Designing a minibinder against a TetR-like C-terminal domain-containing protein from Catenulispora

Target sequence: TIPDPFTALVAELTDFQRGVSRPGRLSLVGTMLQENTDPQVQQRYQARVIHPRRHRITAILQAAQALGQIDHDADLTLAVPMCTGTWYGRALAGDPIPTDWPTRTATLVWRALGGEAREAQS

Starting binder sequence: RKRKKRSKDRLADFMYDAVDGMIDDTGLEDDKLYKEIRSKFRRKIKEARDNAGSPDEYFDAFLEVLEELMDFFEEYDDEDAEEEDQ

Here is the predicted structure of the unmutated complex.
């Protein structure tokens, strides 16, 4: 991660958007959510695909807390899934996902956690 | 009781279904091409199963096969972008 947590979050979400937009990736995610999918498959996918990104986002938000950029006691348990959840919400609704989704999402997350809006480097 | 065959067999079944689903989502209507892609990538999954020393290694190899399938579709779209109507 980089020492500027807001910029790091934007970069992480940019990478997420690129990866999840690849052909077939969303279908795979959908398969992981089906009730009859083998739990050991779900666990392996989570460990290799889902959790590493969530761990990086957690580390970024923890750094922001340590620097006083968001509330020291911010609820990261829900904040972390908020970061990628807006993408899935728009996709499920059939809405276009704007190319600036990463910055707009990071901005909303900062404000929700008691921080001020910041600008990411282009 | 916890059979080794069951773990890798269940992974293989899932992996074959995942490949099918990804191809189906492309909306490919050319039956010949569909069968060729499906056969190619299911064979890669079978080879990954034969070569992996553990279910964890098999799953890692599976993710690489999926990356190859995504690459194929990205390249297919580029090649299929020829002039379609005049």
């Amino acid at each position: 991660t980089i020492p500027d947590p807001f910029t790091a979050l934007v970069a992480e979400l940019t990478d997420f958007q690129r990866g999840v937009s690849r052909p077939g990736r969303l279908s795979l995610v959908g398969t992981m959510l089906q009730e009859n999918t083998d739990p050991q498959v779900q666990q392996r996918y989570q460990a290799r695909v889902i959790h590493p990104r969530r761990h990086r986002i957690t580390a970024i938000l923890q750094a922001a807390q340590a620097l006083g950029q968001i509330d020291h006691d911010a609820d990261l348990t829900l904040a972390v899934p908020m970061c990628t959840g807006t993408w899935y919400g728009r996709a499920l609704a059939g809405d276009p996902i704007p190319t600036d989704w990463p910055t707009r999402t990071a901005t909303l997350v900062w404000r929700a956690l008691g921080g001020e809006a910041r600008e990411a480097q282009s | 009781r916890k059979r080794k065959k069951r773990s890798k067999d269940r992974l293989a079944d899932f992996m074959y279904d995942a490949v099918d689903g990804m191809i189906d989502d492309t909306g490919l209507e050319d039956d010949k091409l569909y069968k060729e892609i499906r056969s190619k990538f299911r064979r890669k999954i079978k080879e990954a199963r034969d070569n992996a020393g553990s279910p964890d290694e098999y799953f890692d190899a599976f993710l690489e096969v999926l990356e190859e399938l995504m690459d194929f579709f990205e390249e297919y779209d580029d090649e299929d972008a020829e002039e379609e109507d005049q």

All structures and binding effects described here come from computation rather than measurement.

1. After Phe73Leu, the binder shows a predicted gain in affinity over the starting design. On binder helix 3, both the old ring and the new leucine rest against target Pro23. The partner is unchanged, so a better fit of the smaller nonpolar side chain is only an inference. This variant becomes the current lead, the design on which each new trial builds.

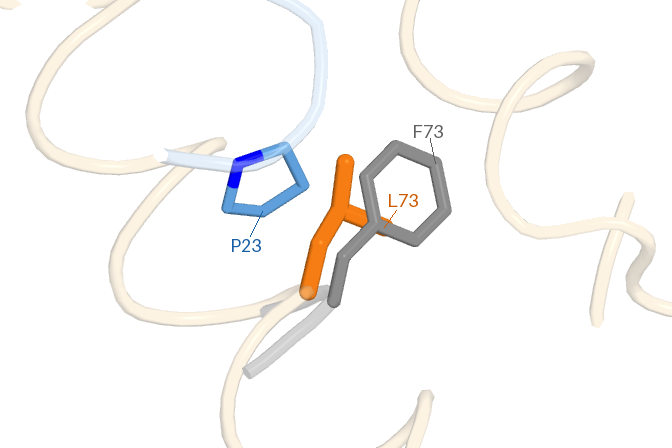
Phe73Leu beside target Pro23, with the old side chain gray, the new one orange and the target blue. These views use one predicted model apiece and draw its polar contacts as dashes; the discussion ignores those that don't recur across predictions.

2. When introduced into the current lead, Phe59Leu is predicted to impair binding severely. Phe59, on helix 3, lies against target Val41, Arg44, Tyr45 and Arg48. With leucine, the binder cannot be placed reliably on the target, which suggests that this patch needs the broad surface of a ring. Phe59 stays.

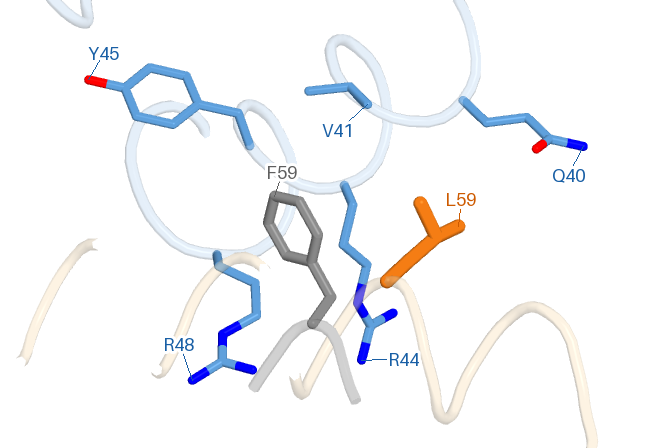
Phe59Leu among target Gln40, Val41, Arg44, Tyr45 and Arg48.

3. This trial evaluates Asp71Lys, and the variant is predicted to bind more weakly than the current lead. Asp71, on helix 3, forms a salt bridge with target Arg22, whereas lysine only grazes it. Binder Glu67 also loses its bridge to target Arg25. A positive charge probably suits these arginines poorly, and the mutation is dropped.

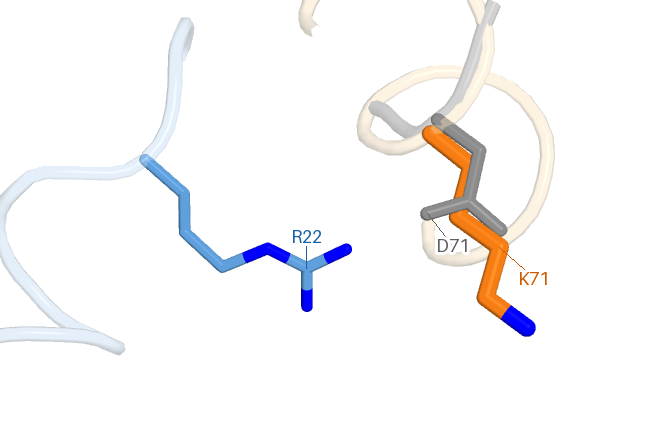
Asp71Lys beside target Arg22.

4. After Glu74Asp, the binder shows a computed loss in affinity relative to the current lead. This helix 3 position still touches target Pro23 but gives up its salt bridge to target Arg22. The charge is the same, so aspartate, one carbon shorter, probably lacks the reach in this pose. Glu74 stays.

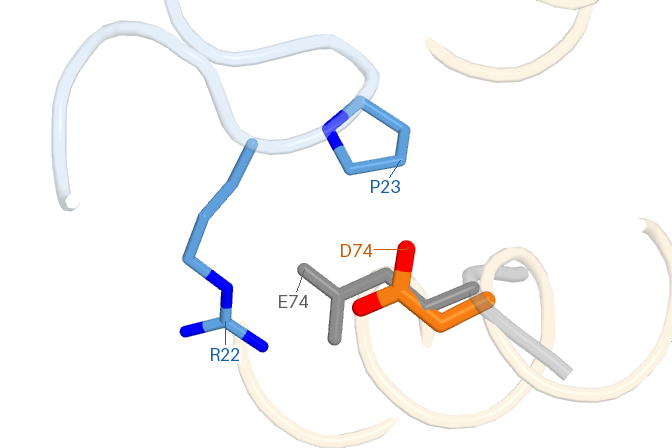
Glu74Asp beside target Arg22 and Pro23.

5. Introduced together, Asp25Ser, Met70Ala, Glu74Ala and Glu82Ala impair predicted binding relative to the current lead. On helix 3, Ala70 loses methionine's contact with target Arg25, and Ala74 cannot bridge to target Arg22. Binder position 25 remains marginal to the interface and 82 outside it. The losses at the arginines are the likelier cause, though no mutation is isolated. None is kept.

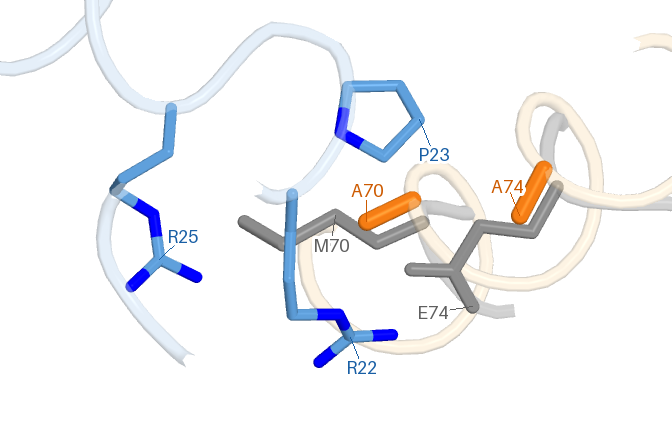
Met70Ala and Glu74Ala near target Arg22, Pro23 and Arg25.

6. This trial evaluates Asp17Arg with Gly21Asn, and the variant is predicted to bind more strongly than the current lead. Neither helix 1 position had a lasting partner before. Arg17 now forms a salt bridge with target Glu35, while Asn21 hydrogen-bonds to target Thr31 and makes a backbone hydrogen bond with target Ser27. Either or both may account for the gain, and both join the current lead.

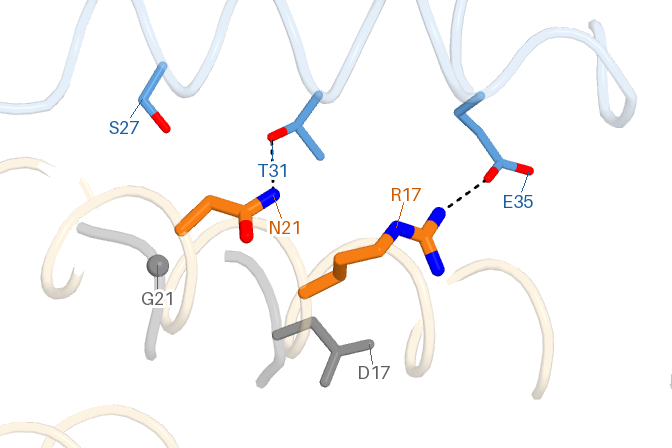
Gly21Asn and Asp17Arg near target Ser27, Thr31 and Glu35.

7. After Phe14Tyr and Leu63Tyr, the binder shows a large predicted loss in affinity relative to the current lead. On helix 1, Phe14 covers target Thr31, Met32, Glu35 and Val41, but Tyr14 only skims Thr31 and Val41. On helix 3, Tyr63 keeps leucine's contacts with target Arg48 and Val49, adding Tyr45 and a hydrogen bond to Arg25. Salt bridges from binder Arg17 to target Glu35 and binder Asp56 to target Arg48 disappear, so the added bulk may disturb the fit. Both mutations are dropped.

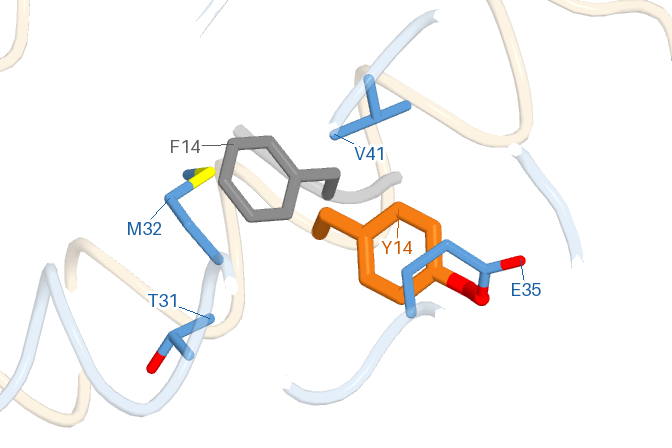
Phe14Tyr near target Thr31, Met32, Glu35 and Val41.

8. When introduced into the current lead, Arg10Tyr, Phe14Ser, Asp56Trp and Leu63Tyr are predicted to impair binding greatly. They remove the charges that paired binder Arg10 with target Asp38 and binder Asp56 with target Arg44 and Arg48, and replace two nonpolar contact residues. No dependable pose emerges, so the new contacts are unknown and no single mutation can be blamed. None is kept.

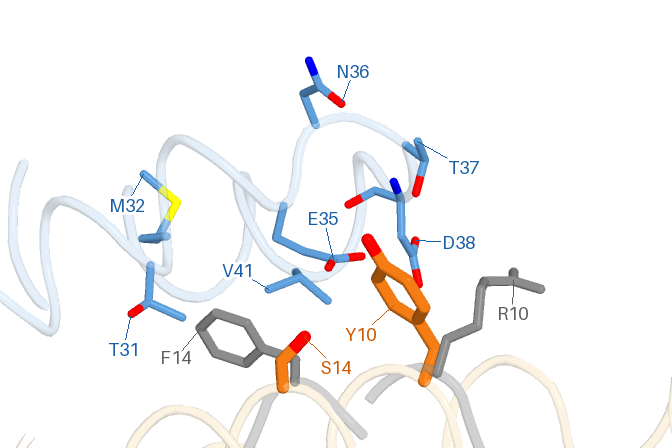
Phe14Ser and Arg10Tyr laid onto the earlier design's pose, near target Thr31, Met32, Asp38 and Val41.

9. This trial evaluates Leu11Met, Phe14Ser, Leu66Val and Met70Glu, and the variant is predicted to bind more strongly than the current lead. On helix 1, Met11 reaches target Gln40 as well as Val41. Ser14 trades the ring's packing for contact with target Thr37 and a hydrogen bond to the backbone of target Asp38. Binder Arg17 leaves target Glu35 and hydrogen-bonds to Gln34, Asn36 and Thr37 in the same loop. On helix 3, Val66 still touches target Leu28, while Glu70 forms salt bridges with target Arg22 and Arg25, where methionine only packed. These polar contacts plausibly outweigh the losses, which include binder Glu67's bridge to target Arg22. All four mutations join the current lead and take the credit as a group.

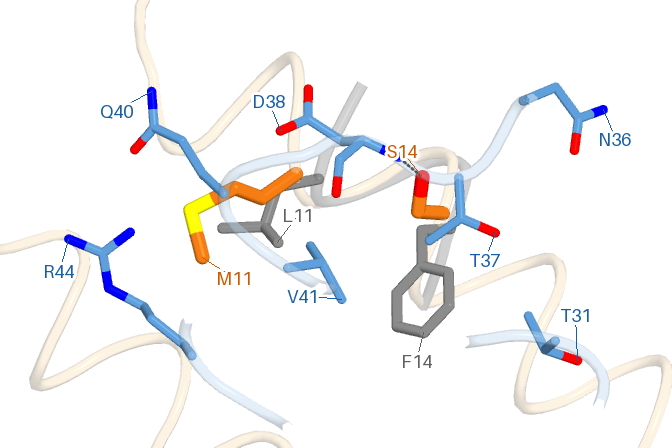
Phe14Ser and Leu11Met near target Thr37, Asp38, Gln40 and Val41.

10. After Ala48Leu and Ala52Ser, the binder shows about the same predicted affinity as the current lead. Binder position 48, on helix 2, and position 52, in a loop, have no lasting target contact before or after, which probably explains the indifference. Neither mutation is kept.

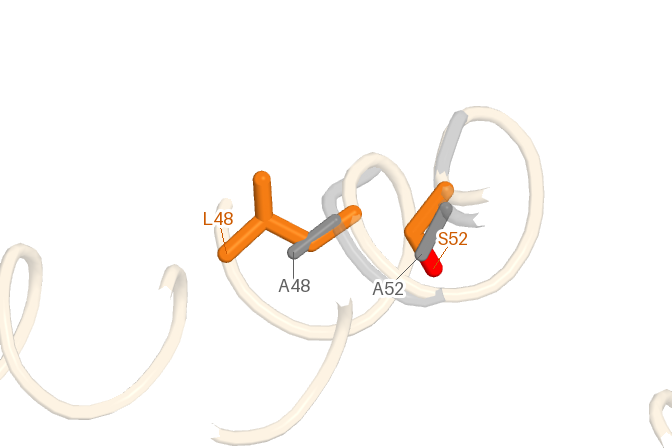
Ala48Leu and Ala52Ser, with no target residue near enough to draw.

11. When introduced into the current lead, Met11Tyr, Arg17Gln, Met22Leu and Asp71Tyr sharply impair predicted binding. Tyr11 adds contacts with target Asp38 and Arg44, and Leu22 preserves those with target Gly24 and Leu28. However, Gln17 loses arginine's hydrogen bonds to the target loop, and Tyr71 loses the salt bridge to target Arg22. Extra packing apparently fails to repay these polar losses, and the set is dropped.

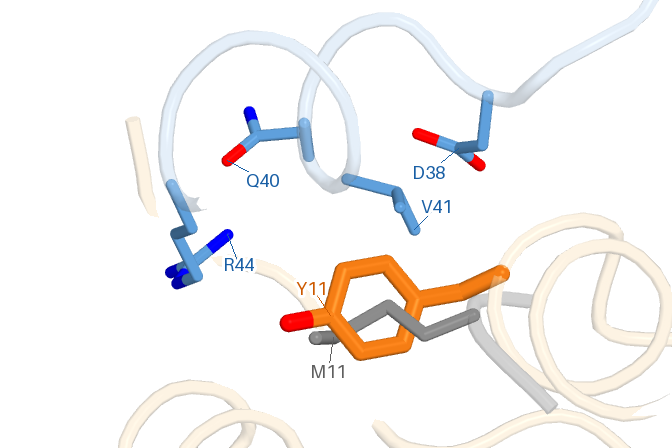
Met11Tyr near target Asp38, Gln40, Val41 and Arg44.

12. This trial evaluates Asp31Met, and the variant is expected to bind about as strongly as the current lead. Neither side chain engages the target from this helix 2 position, so its charge seems to matter little. Asp31 stays.

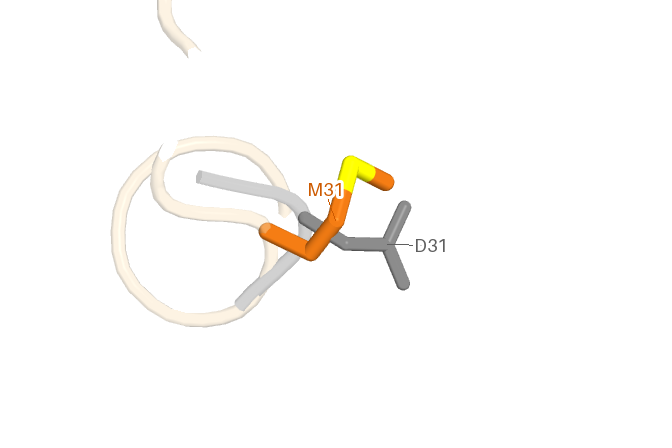
Asp31Met, with no target residue near enough to draw.

13. After Asp80Glu, the binder shows rough parity in computed affinity with the current lead. The mutation lengthens an acid near the end of helix 3, where neither version has a steady target partner. Asp80 stays.

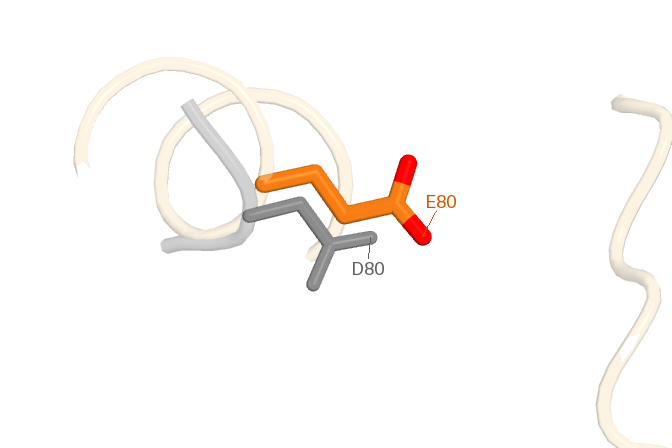
Asp80Glu, with no target residue near enough to draw.

14. When introduced into the current lead, Ser7Gly, Asp25Glu, Phe59Tyr and Glu74Leu are predicted to impair binding. Glu25 gains hydrogen bonds to the target backbone at Gly24 and Ser27, and Tyr59 keeps the ring's packing while bonding to the backbone of target Tyr45. Against this, Gly7 loses a hydrogen bond to target Gln40, Leu74 loses the bridge to target Arg22, and binder Leu63 and Val66 lose their packing. New hydrogen bonds need not mean a net gain. None of the four is kept.

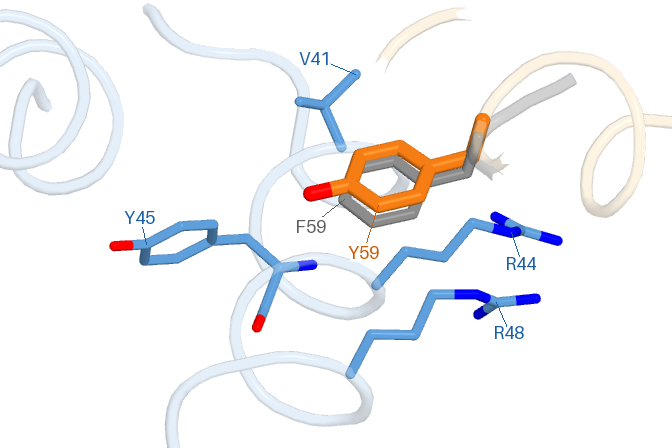
Phe59Tyr among target Val41, Arg44, Tyr45 and Arg48.

15. This trial evaluates Leu63Met, and the variant is predicted to bind about as strongly as the current lead. On helix 3, leucine touches target Val49, whereas methionine touches target Tyr45. One nonpolar contact seems to stand in for the other. Leu63 stays.

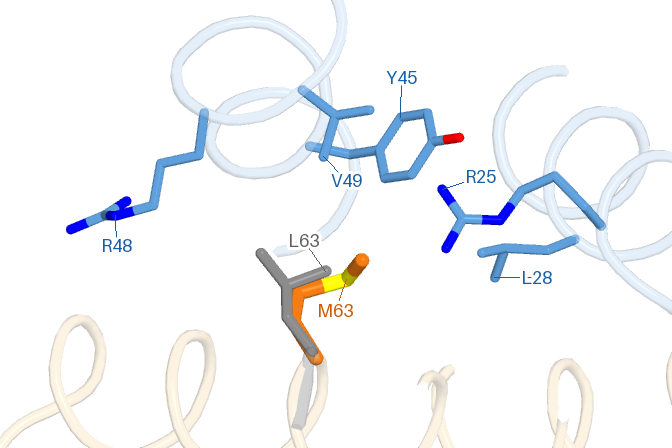
Leu63Met near target Arg25, Leu28, Tyr45, Arg48 and Val49.

16. After Asp56Asn, Phe59Tyr, Leu63Ile and Glu74Lys, all on helix 3, the binder shows a large modelled loss in affinity relative to the current lead. Asn56 turns a salt bridge with target Arg44 into a hydrogen bond, Ile63 loses target Val49, and Lys74 reverses the charge that paired with target Arg22. Tyr59 again bonds to the backbone of target Tyr45. Poorer charge matching probably contributes, though the effects cannot be separated. The set is dropped.

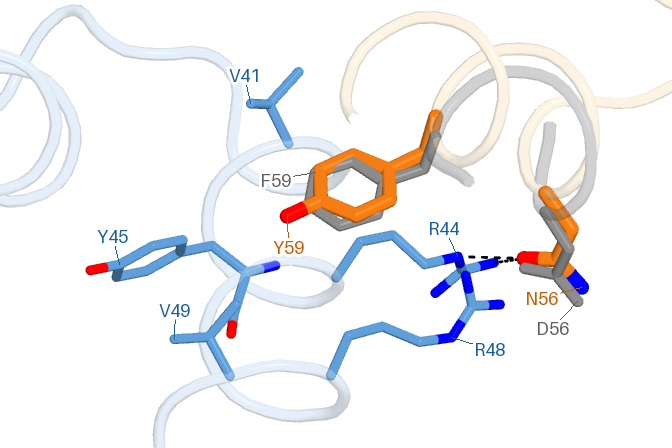
Phe59Tyr and Asp56Asn near target Val41, Arg44, Tyr45, Arg48 and Val49.

17. When introduced into the current lead, Arg10His, Ser14Tyr, Leu63Arg and Asp71Ile are predicted to impair binding severely. They replace the serine that bonds to target Asp38, put a positive charge where leucine met target Val49, and remove an acid paired with target Arg22. Binder Arg10 had only glancing contacts. The variant's placement is too uncertain for new contacts to explain the result, and no mutation is kept.

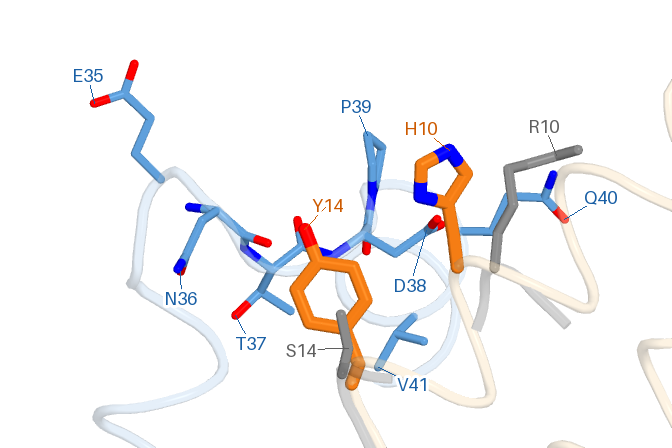
Ser14Tyr and Arg10His laid onto the earlier design's pose, near target Glu35 through Val41.

18. This trial evaluates Ser14Val, Phe59Ser, Asp71Ser and Glu74Asp, and the variant is predicted to bind far more weakly than the current lead. Val14 loses the hydrogen bond to target Asp38, Ser59 no longer reaches target Tyr45 or Arg48, and Ser71 only brushes target Arg22. The binder shifts, and in this pose Asp74 does bridge to that arginine. Losing several anchors at once is the likely cause, and the set is dropped.

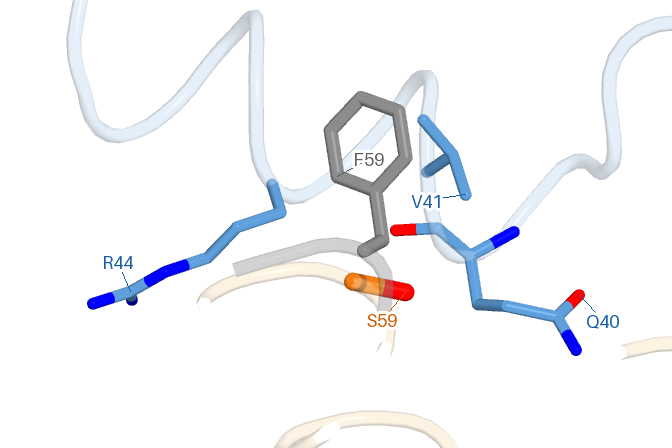
Phe59Ser near target Gln40, Val41 and Arg44, with the old binder laid onto the new pose.

19. After Pro55Asp, the binder shows about the same predicted affinity as the current lead. Early in helix 3, proline lightly touches target Gln40 and Arg44. Aspartate only grazes that arginine and forms no salt bridge, which suggests that a nearby opposite charge is not enough. Pro55 stays.

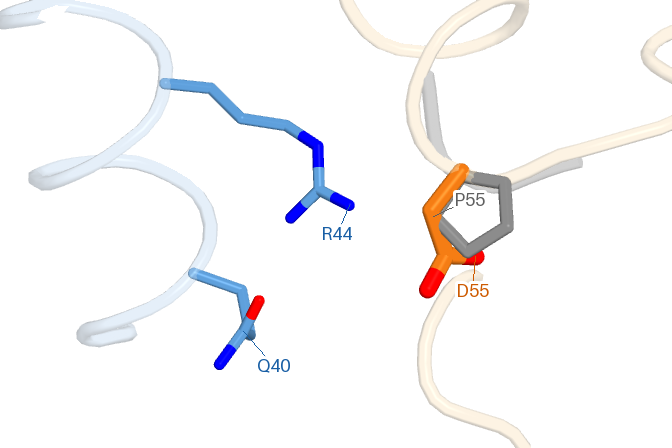
Pro55Asp near target Gln40 and Arg44.

The best design overall comes from trial 9 and carries Leu11Met, Phe14Ser, Asp17Arg, Gly21Asn, Leu66Val, Met70Glu and Phe73Leu. It is predicted to bind far more strongly than the starting design, and its interface is modelled with confidence.

Final binder sequence: RKRKKRSKDRMADSMYRAVDNMIDDTGLEDDKLYKEIRSKFRRKIKEARDNAGSPDEYFDAFLEVVEELEDFLEEYDDEDAEEEDQ

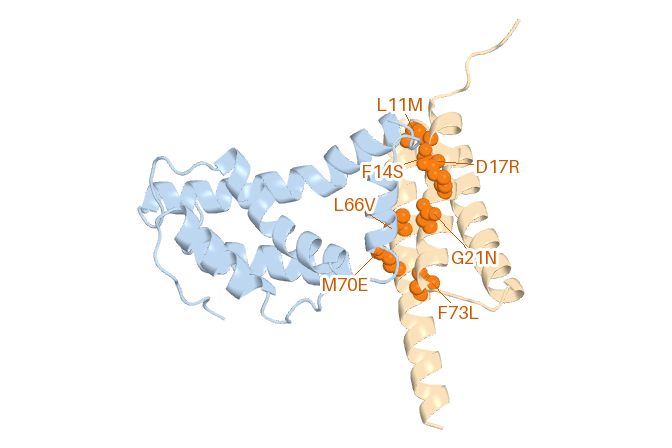
The final complex, with the target pale blue, the binder pale orange and side chains that differ from the start as orange spheres.

For this target, the predictions favor an acidic face on binder helix 3. Glu70, Asp71 and Glu74 surround target Arg22, with Glu70 also reaching target Arg25, while binder Asp56 and Asp60 pair with target Arg44 and Arg48. Among these acids, they favor phenylalanine at 59, leucine at 73, and leucine or methionine at 63, with Val66 resting on target Leu28.

On helix 1, the predictions favor hydrogen bonding to the target's loop and neighbouring helices: a small Ser14, a long Arg17 and Asn21, flanked by Ser7 and Asp25, with Met11 and Met22 supplying nonpolar contact. These preferences rest on combined mutations, and Ser14 appears in both a losing and a winning set.

The predictions disfavor replacing the ring at binder position 59 with a smaller side chain, reversing the charge at 71 and shortening the acid at 74. Sets with tyrosine at 14, 59 or 63 also fare poorly, although those mutations are never isolated. The mutations tried away from the interface leave predicted affinity essentially unchanged.